# Fitting a minibinder to a lysozyme inhibitor domain

How does a small helical protein grip a surface where greasy side chains lie among charged ones, scattered across helix, strand and loop? Burying hydrocarbon generally pays, but taking water away from a charge is costly unless a partner replaces it. That was the problem posed by this target, a C-type lysozyme inhibitor domain-containing protein from Sphingomonadaceae. All structures and binding effects here were predicted by computer, not measured at the bench.

Target sequence: MKKQLLIALVAAPMIAACQQSEPEVVEQYDPMEEELANAAPVDINMVPMAVGSDDYRCKGSNLLLRVDFIRTGDQMTARVTPAGGDGATLTETSPGVYTSEGNTLNGTPQSDTVTFNGASCTR

Starting 64-residue minibinder: NEELRRIRRALNKLRDYYNRFIRENGEEEEEGEEEESENYRERRALKRQLRALERQYRRLLRQQ

In silico complex, binder last:
């Protein structure tokens, strides 16, 4: 009876070793996989691609602004993320002009200076 | 194979963008908010597109 405490002695090291089993077998319940199994093939021309990403510093406010220029097919959008704030996605409404409700960004992926809501921001 | 190469390149770029998005805007927000945030909707759309492109890439690899 007490010599079967060898099983109990293994419990502590086995517990540490058993944690390793989970990394080898990732058991994911993912309802998205069922949706994707039935979905049409992806049109790679419609995959959003970041074509320019950089940090800009805005004059006056000294705001640090991350701008990601994104192409989806023939459409351009810009994601603007202020440091410490939520990002917003702006749609190109004319060449080099990106707008959403309440925000305007002027610039291109190649620009060293962009204008965000009237402020000049430089990378 | 040009198509396979294009898909792999698109996958790599999308994966990089998705990972950066998660890093900057948080991983998952609480579901059930009265109004889903724009960030939550975009994150889910990116994840769906990434997963779909990964599946398509694997299918094309099996054909080769």

Each mutant was made from, and compared with, the parent sequence, meaning the best design so far. Mutated residues belong to the binder, and the residues they touch belong to the target.

## 1. Ile7Met

Ile7, in the binder's first helix, rested against the target's Ile44. Methionine was predicted to be neutral and was not kept. It touched the same residue, suggesting that either greasy side chain could serve.

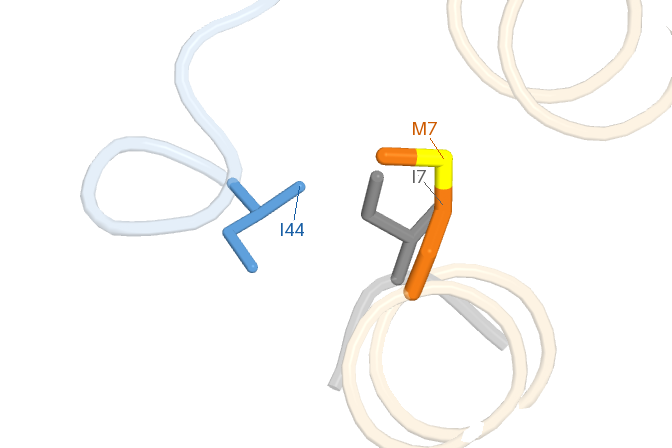
Ile7Met beside target Ile44, with the old side chain gray, the new one orange and the target blue. Only one of the repeated predictions is pictured each time, with dashes for its possible hydrogen bonds; the discussion ignores those that don't recur across predictions.

## 2. Arg44Tyr

Arg44, in the binder's third helix, only grazed the target's Met32. The tyrosine mutant outperformed in silico and became the parent sequence. Tyr44 lay against Met32 and hydrogen-bonded to Glu35. Its ring and hydroxyl probably suited a spot where nonpolar surface adjoins an acid.

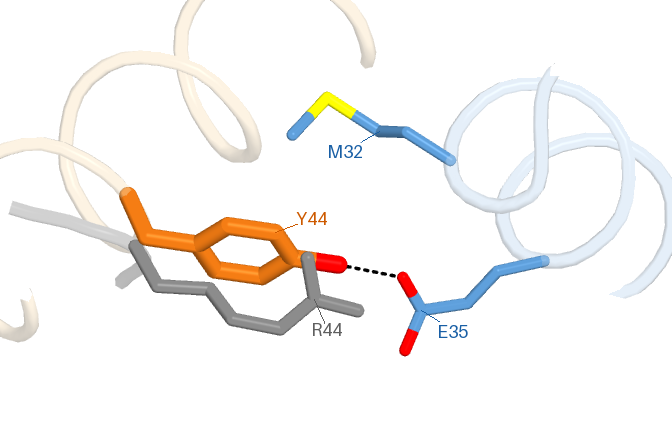
Arg44Tyr with target Met32 and Glu35.

## 3. Leu14Met and Tyr17Ser

In the first helix, Leu14 contacted the target's Val47 and Pro48, and Tyr17 met Ile70. Changing both was predicted to be strongly deleterious. The mutant could not be placed reliably on the target. Lost hydrophobic coverage is a plausible cause, though neither mutation was isolated.

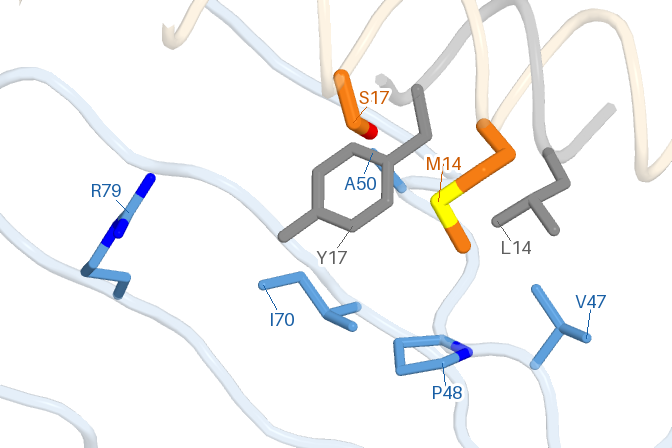
Leu14Met and Tyr17Ser near target Val47, Pro48 and Ile70.

## 4. Lys47Glu and Leu53Ala

Along the third helix, Lys47 touched the target's Met32, while Leu53 covered Val42 and Val47. This mutant badly underperformed in silico, leaving no dependable binding geometry. Alanine may have exposed the valines, or glutamate may have been repelled by the acids around Met32.

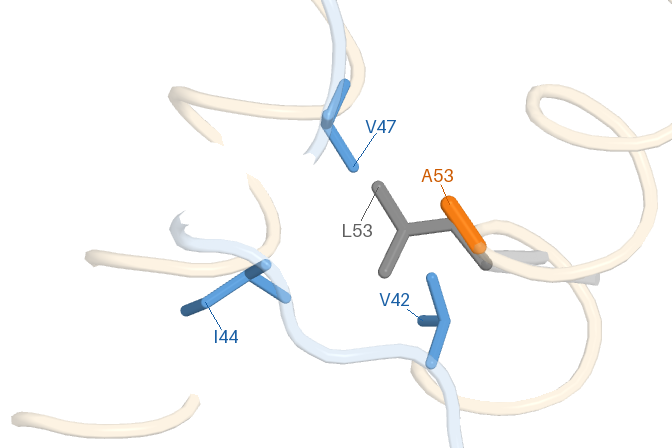
Leu53Ala with target Val42, Ile44 and Val47.

## 5. Arg55Leu and Arg59Leu

Arg55, late in the third helix, formed a salt bridge with the target's Glu33 and leaned on Leu36. Arg59 had no lasting partner. The two leucines were predicted to be highly deleterious. With the complex now uncertain, contacts offered no explanation, although shedding positive charge near an acidic stretch may have mattered.

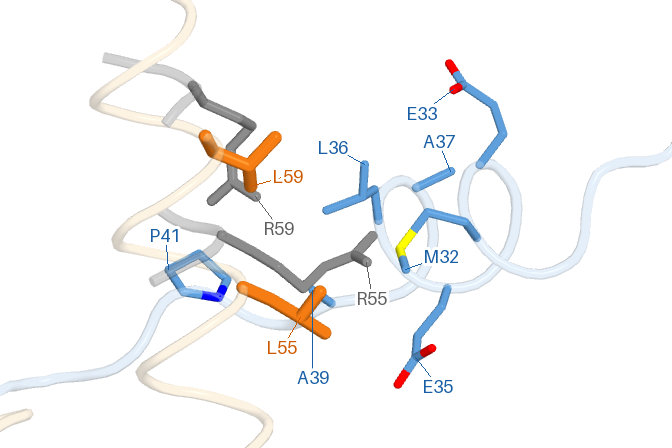
Arg55Leu and Arg59Leu near target Glu33, Leu36 and Ala37.

## 6. Lys13Thr and Phe21Trp

First-helix residues Lys13 and Phe21 lay against the target's Met49 and Arg79, respectively. The double mutant underperformed in silico. Thr13 still reached Met49, but Trp21 scarcely met Arg79. The binder's Asn39 also lost its hydrogen bond to Arg79, and its Glu24 stopped packing against target Arg66. The larger ring may have disturbed this neighborhood, though threonine could share the blame.

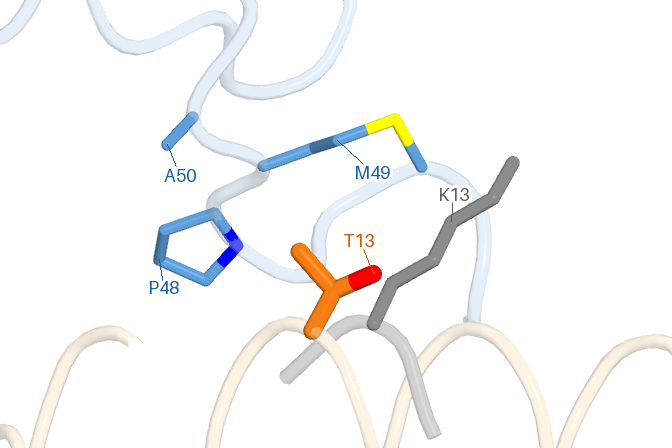
Lys13Thr with target Pro48, Met49 and Ala50.

## 7. Asn25Gln and Glu38Gln

Loop residue Asn25 brushed the target's Arg79 and Thr81, and third-helix Glu38 skimmed Ala88 and Thr89. The prediction was neutral, so the parent sequence stayed. Gln25 grazed Arg79 and Gln38 grazed Thr89 and Glu101, contacts probably too light to matter.

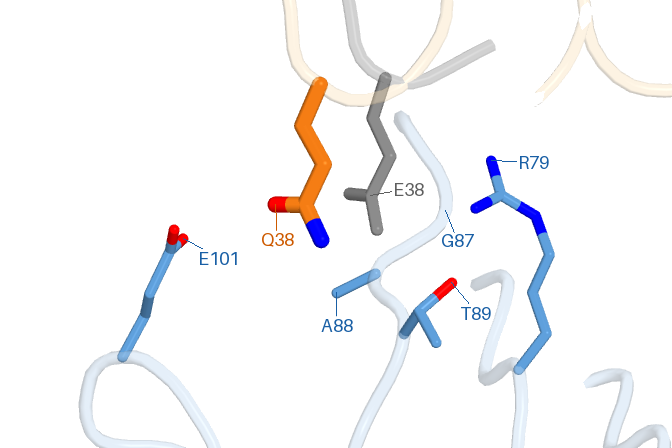
Glu38Gln near target Ala88, Thr89 and Glu101.

## 8. Asn12Asp

Asn12, in the first helix, made no persistent contact with the target. Aspartate was predicted to be neutral and was left behind. It found no partner either, and the hydrogen bond from binder Tyr44 to target Glu35 disappeared at no evident cost.

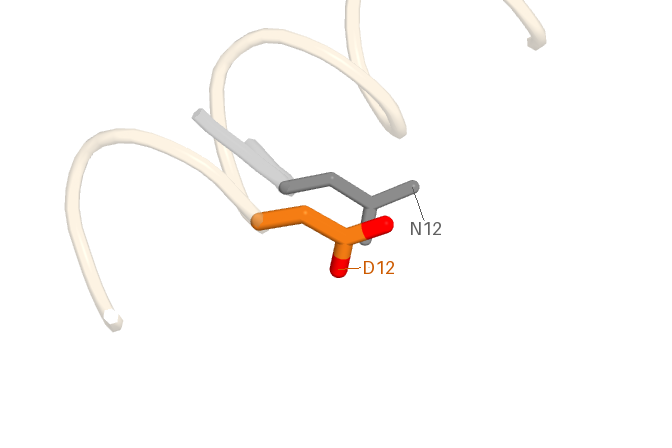
Asn12Asp, with no target residue near enough to draw.

## 9. Glu24Ser and Arg48Leu

Glu24, ending the first helix, formed a salt bridge with the target's Arg66. Arg48, in the third, paired with Glu35 and lay across Met32 and Leu36. The mutant outperformed by a wide margin in silico, and both mutations were carried forward.

Ser24 hydrogen-bonded to Arg79, touched Thr81 and made a backbone-to-backbone hydrogen bond with Gly87. Leu48 retained contact with Met32, Glu35 and Leu36. Elsewhere, binder Arg20 and Asn39 gained hydrogen bonds to target Ser53 and the Gly87 backbone, respectively, while binder Arg55 lost its bridge to Glu33. Serine may have allowed a closer approach, and leucine may have better matched its greasy neighbors, but their contributions could not be separated.

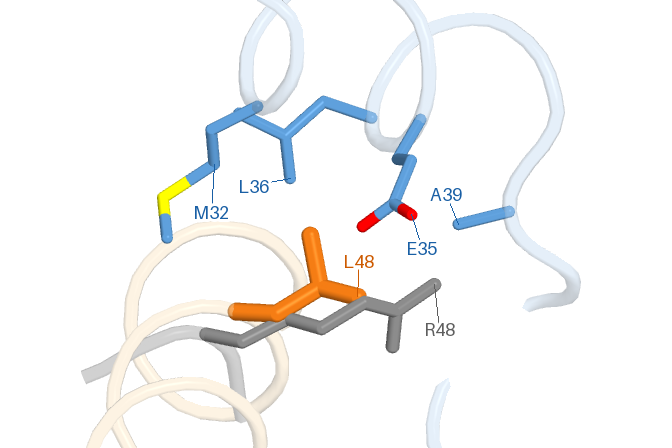
Arg48Leu with target Met32, Glu35 and Leu36.

## 10. Leu14Tyr

Leu14 still sat against the target's loop residues Val47 and Pro48. Tyrosine was predicted to be severely deleterious. It touched the same pair, while binder Gln49 lost contact with target Val42. Those contacts hardly explain so large an effect, but the ring may have fitted poorly in leucine's space.

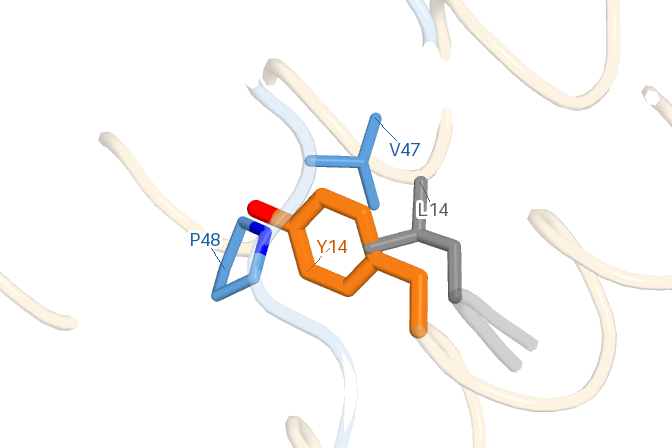
Leu14Tyr beside target Val47 and Pro48.

## 11. Leu14Met and Leu48Asp

This mutant replaced the leucine facing the target's Val47 and Pro48, along with the one facing Met32, Glu35 and Leu36. It underperformed sharply in silico, and no trustworthy arrangement emerged. Aspartate beside both an acid and a greasy patch was a likely liability, although methionine may also have fitted poorly.

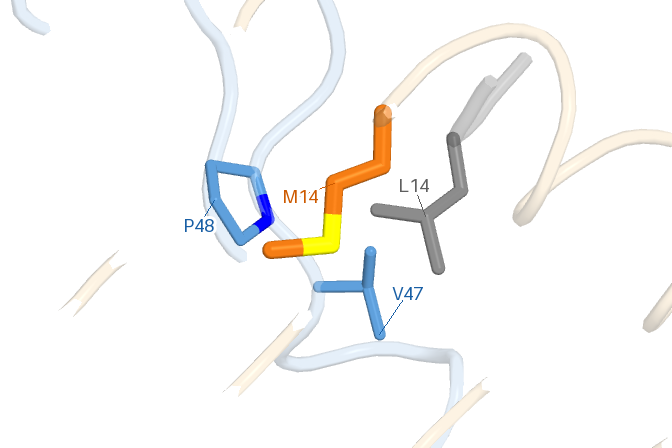
Leu14Met beside target Val47 and Pro48.

## 12. Lys13Ala and Asn25Val

Lys13 rested on the target's Met49, and Asn25 now hydrogen-bonded to Arg79. Together the mutations were predicted to be beneficial, giving a new parent sequence. Ala13 kept the Met49 contact, Val25 lightly brushed Arg79 and Asp86, and binder Gln49 gained a hydrogen bond to the target's Met46 backbone. Lysine's length and charge seemed dispensable, though either mutation could have supplied the gain.

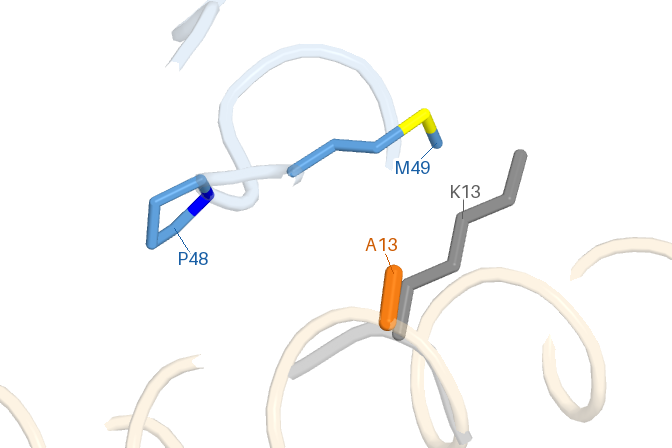
Lys13Ala with target Pro48 and Met49.

## 13. Ala13Ser and Arg59Glu

Ala13 touched the target's Met49, whereas Arg59 remained unengaged. The pair came out neutral in silico and was not adopted. Ser13 preserved the contact and Glu59 found no regular partner, which probably explains why the charge reversal was tolerated.

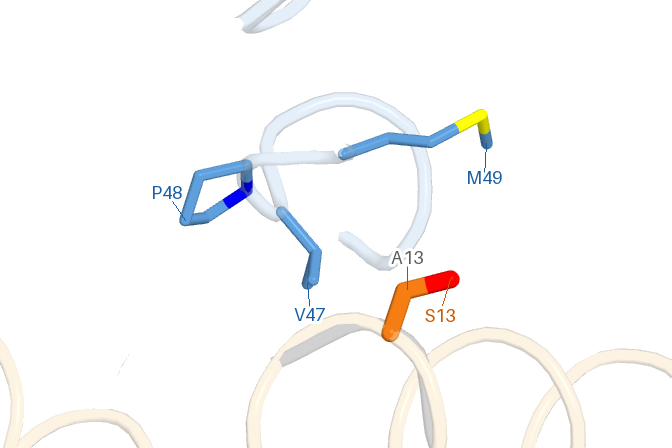
Ala13Ser near target Val47, Pro48 and Met49.

## 14. Gly26Leu and Gln49Tyr

The backbone of loop residue Gly26 hydrogen-bonded to the target's Asp86. Third-helix Gln49 touched Val42 and bonded to the Met46 backbone. Enlarging both was predicted to be deleterious.

Both hydrogen bonds survived, Leu26 lay against Gly85 and Asp86, and Tyr49 spread over Val42, Met46, Val47 and Pro48. However, binder Glu42 lost its salt bridge to target Arg79. The added bulk may have bought local contact at the expense of the wider fit.

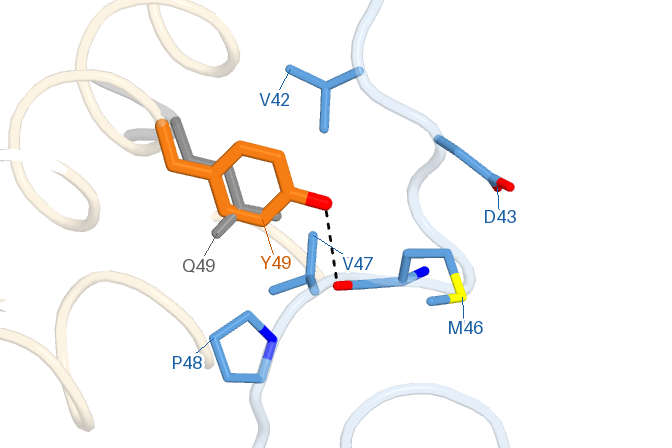
Gln49Tyr among target Val42, Met46, Val47 and Pro48.

## 15. Ser24Tyr

Ser24 engaged the target's Arg79, Thr81 and Gly87. With tyrosine there, the design underperformed in silico. Tyr24 contacted Arg66 and Thr81 and bonded to the Thr81 backbone, but serine's hydrogen bonds were gone, as was the salt bridge from binder Arg20 to target Asp68. The ring probably shifted the binder away from its earlier fit.

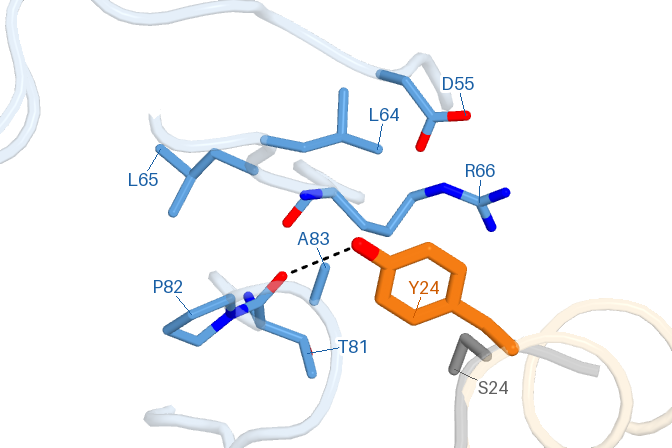
Ser24Tyr near target Arg66 and Thr81, with the old binder overlaid on the new pose.

## 16. Ala13Ser and Tyr17Val

Ala13 met the target's Met49, and Tyr17, a helical turn away, contacted Pro48 and Ile70. The predicted effect was neutral, leaving the parent sequence unchanged. Ser13 added a hydrogen bond to the Pro48 backbone, while Val17 reached Pro48, Met49 and Ile70, apparently standing in for the ring.

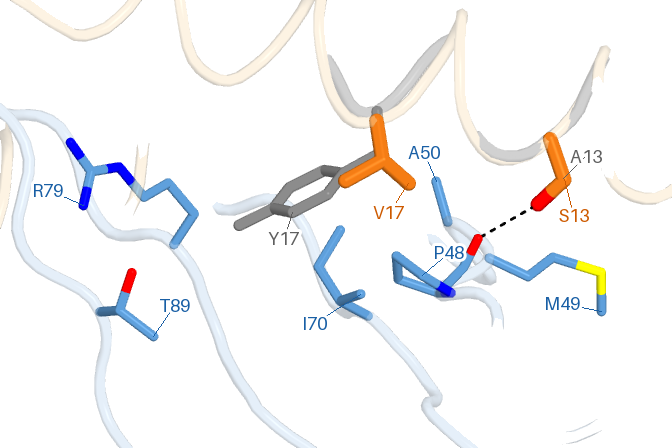
Tyr17Val and Ala13Ser near target Pro48, Met49 and Ile70.

## 17. Tyr17Val

Here Tyr17, the partner of the target's Pro48 and Ile70, was changed alone. Valine was predicted to be neutral and was not retained. It kept both contacts and added Met49 and Ala50, suggesting that nonpolar surface sufficed without an aromatic ring.

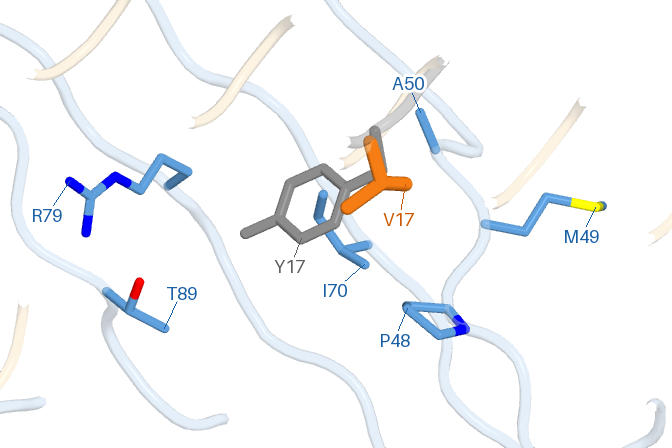
Tyr17Val with target Pro48, Met49, Ala50 and Ile70.

## What this target wants from a binder

The best design was mutant 12, carrying Lys13Ala, Glu24Ser, Asn25Val, Arg44Tyr and Arg48Leu. It far outperformed the starting design in silico, with a confidently predicted interface.

Final sequence: NEELRRIRRALNALRDYYNRFIRSVGEEEEEGEEEESENYRERYALKLQLRALERQYRRLLRQQ

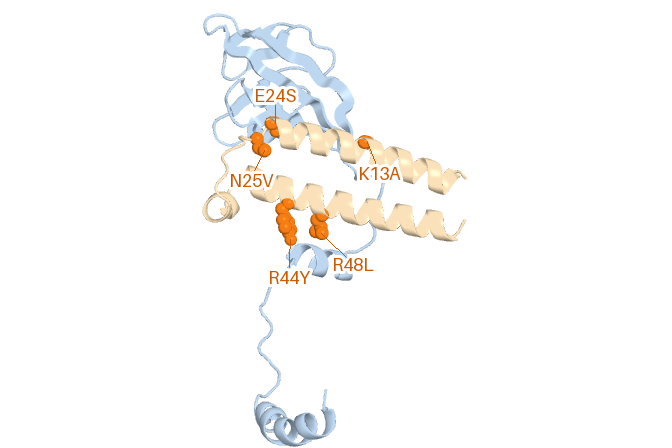
The final complex, with the target pale blue, the binder pale orange and side chains that differ from the start as orange spheres.

The predictions favored well-fitted nonpolar side chains over the target's greasy patches. Binder Leu14 covered Val47 and Pro48, Leu53 met Val42, and Tyr44 and Leu48 lay on the helix bearing Met32. Binder position 17 accepted tyrosine or valine, and position 13 needed no more than alanine or serine.

Around these, the favored design supplied polar partners. Binder Arg20 paired with target Asp68, and binder Arg51 with Asp30 and Glu33. The target's Arg79 was held by the binder's small Ser24, together with Phe21, Asn39 and Glu42.

The predictions argued most directly against tyrosine at binder positions 14 and 24. Paired mutations gave less specific warnings against acids at 47 or 48, trimming Leu53, replacing both Arg55 and Arg59 with leucine, and adding bulk at 21, 26 or 49. Overall, they favored side chains that fitted their space while preserving the surrounding polar contacts.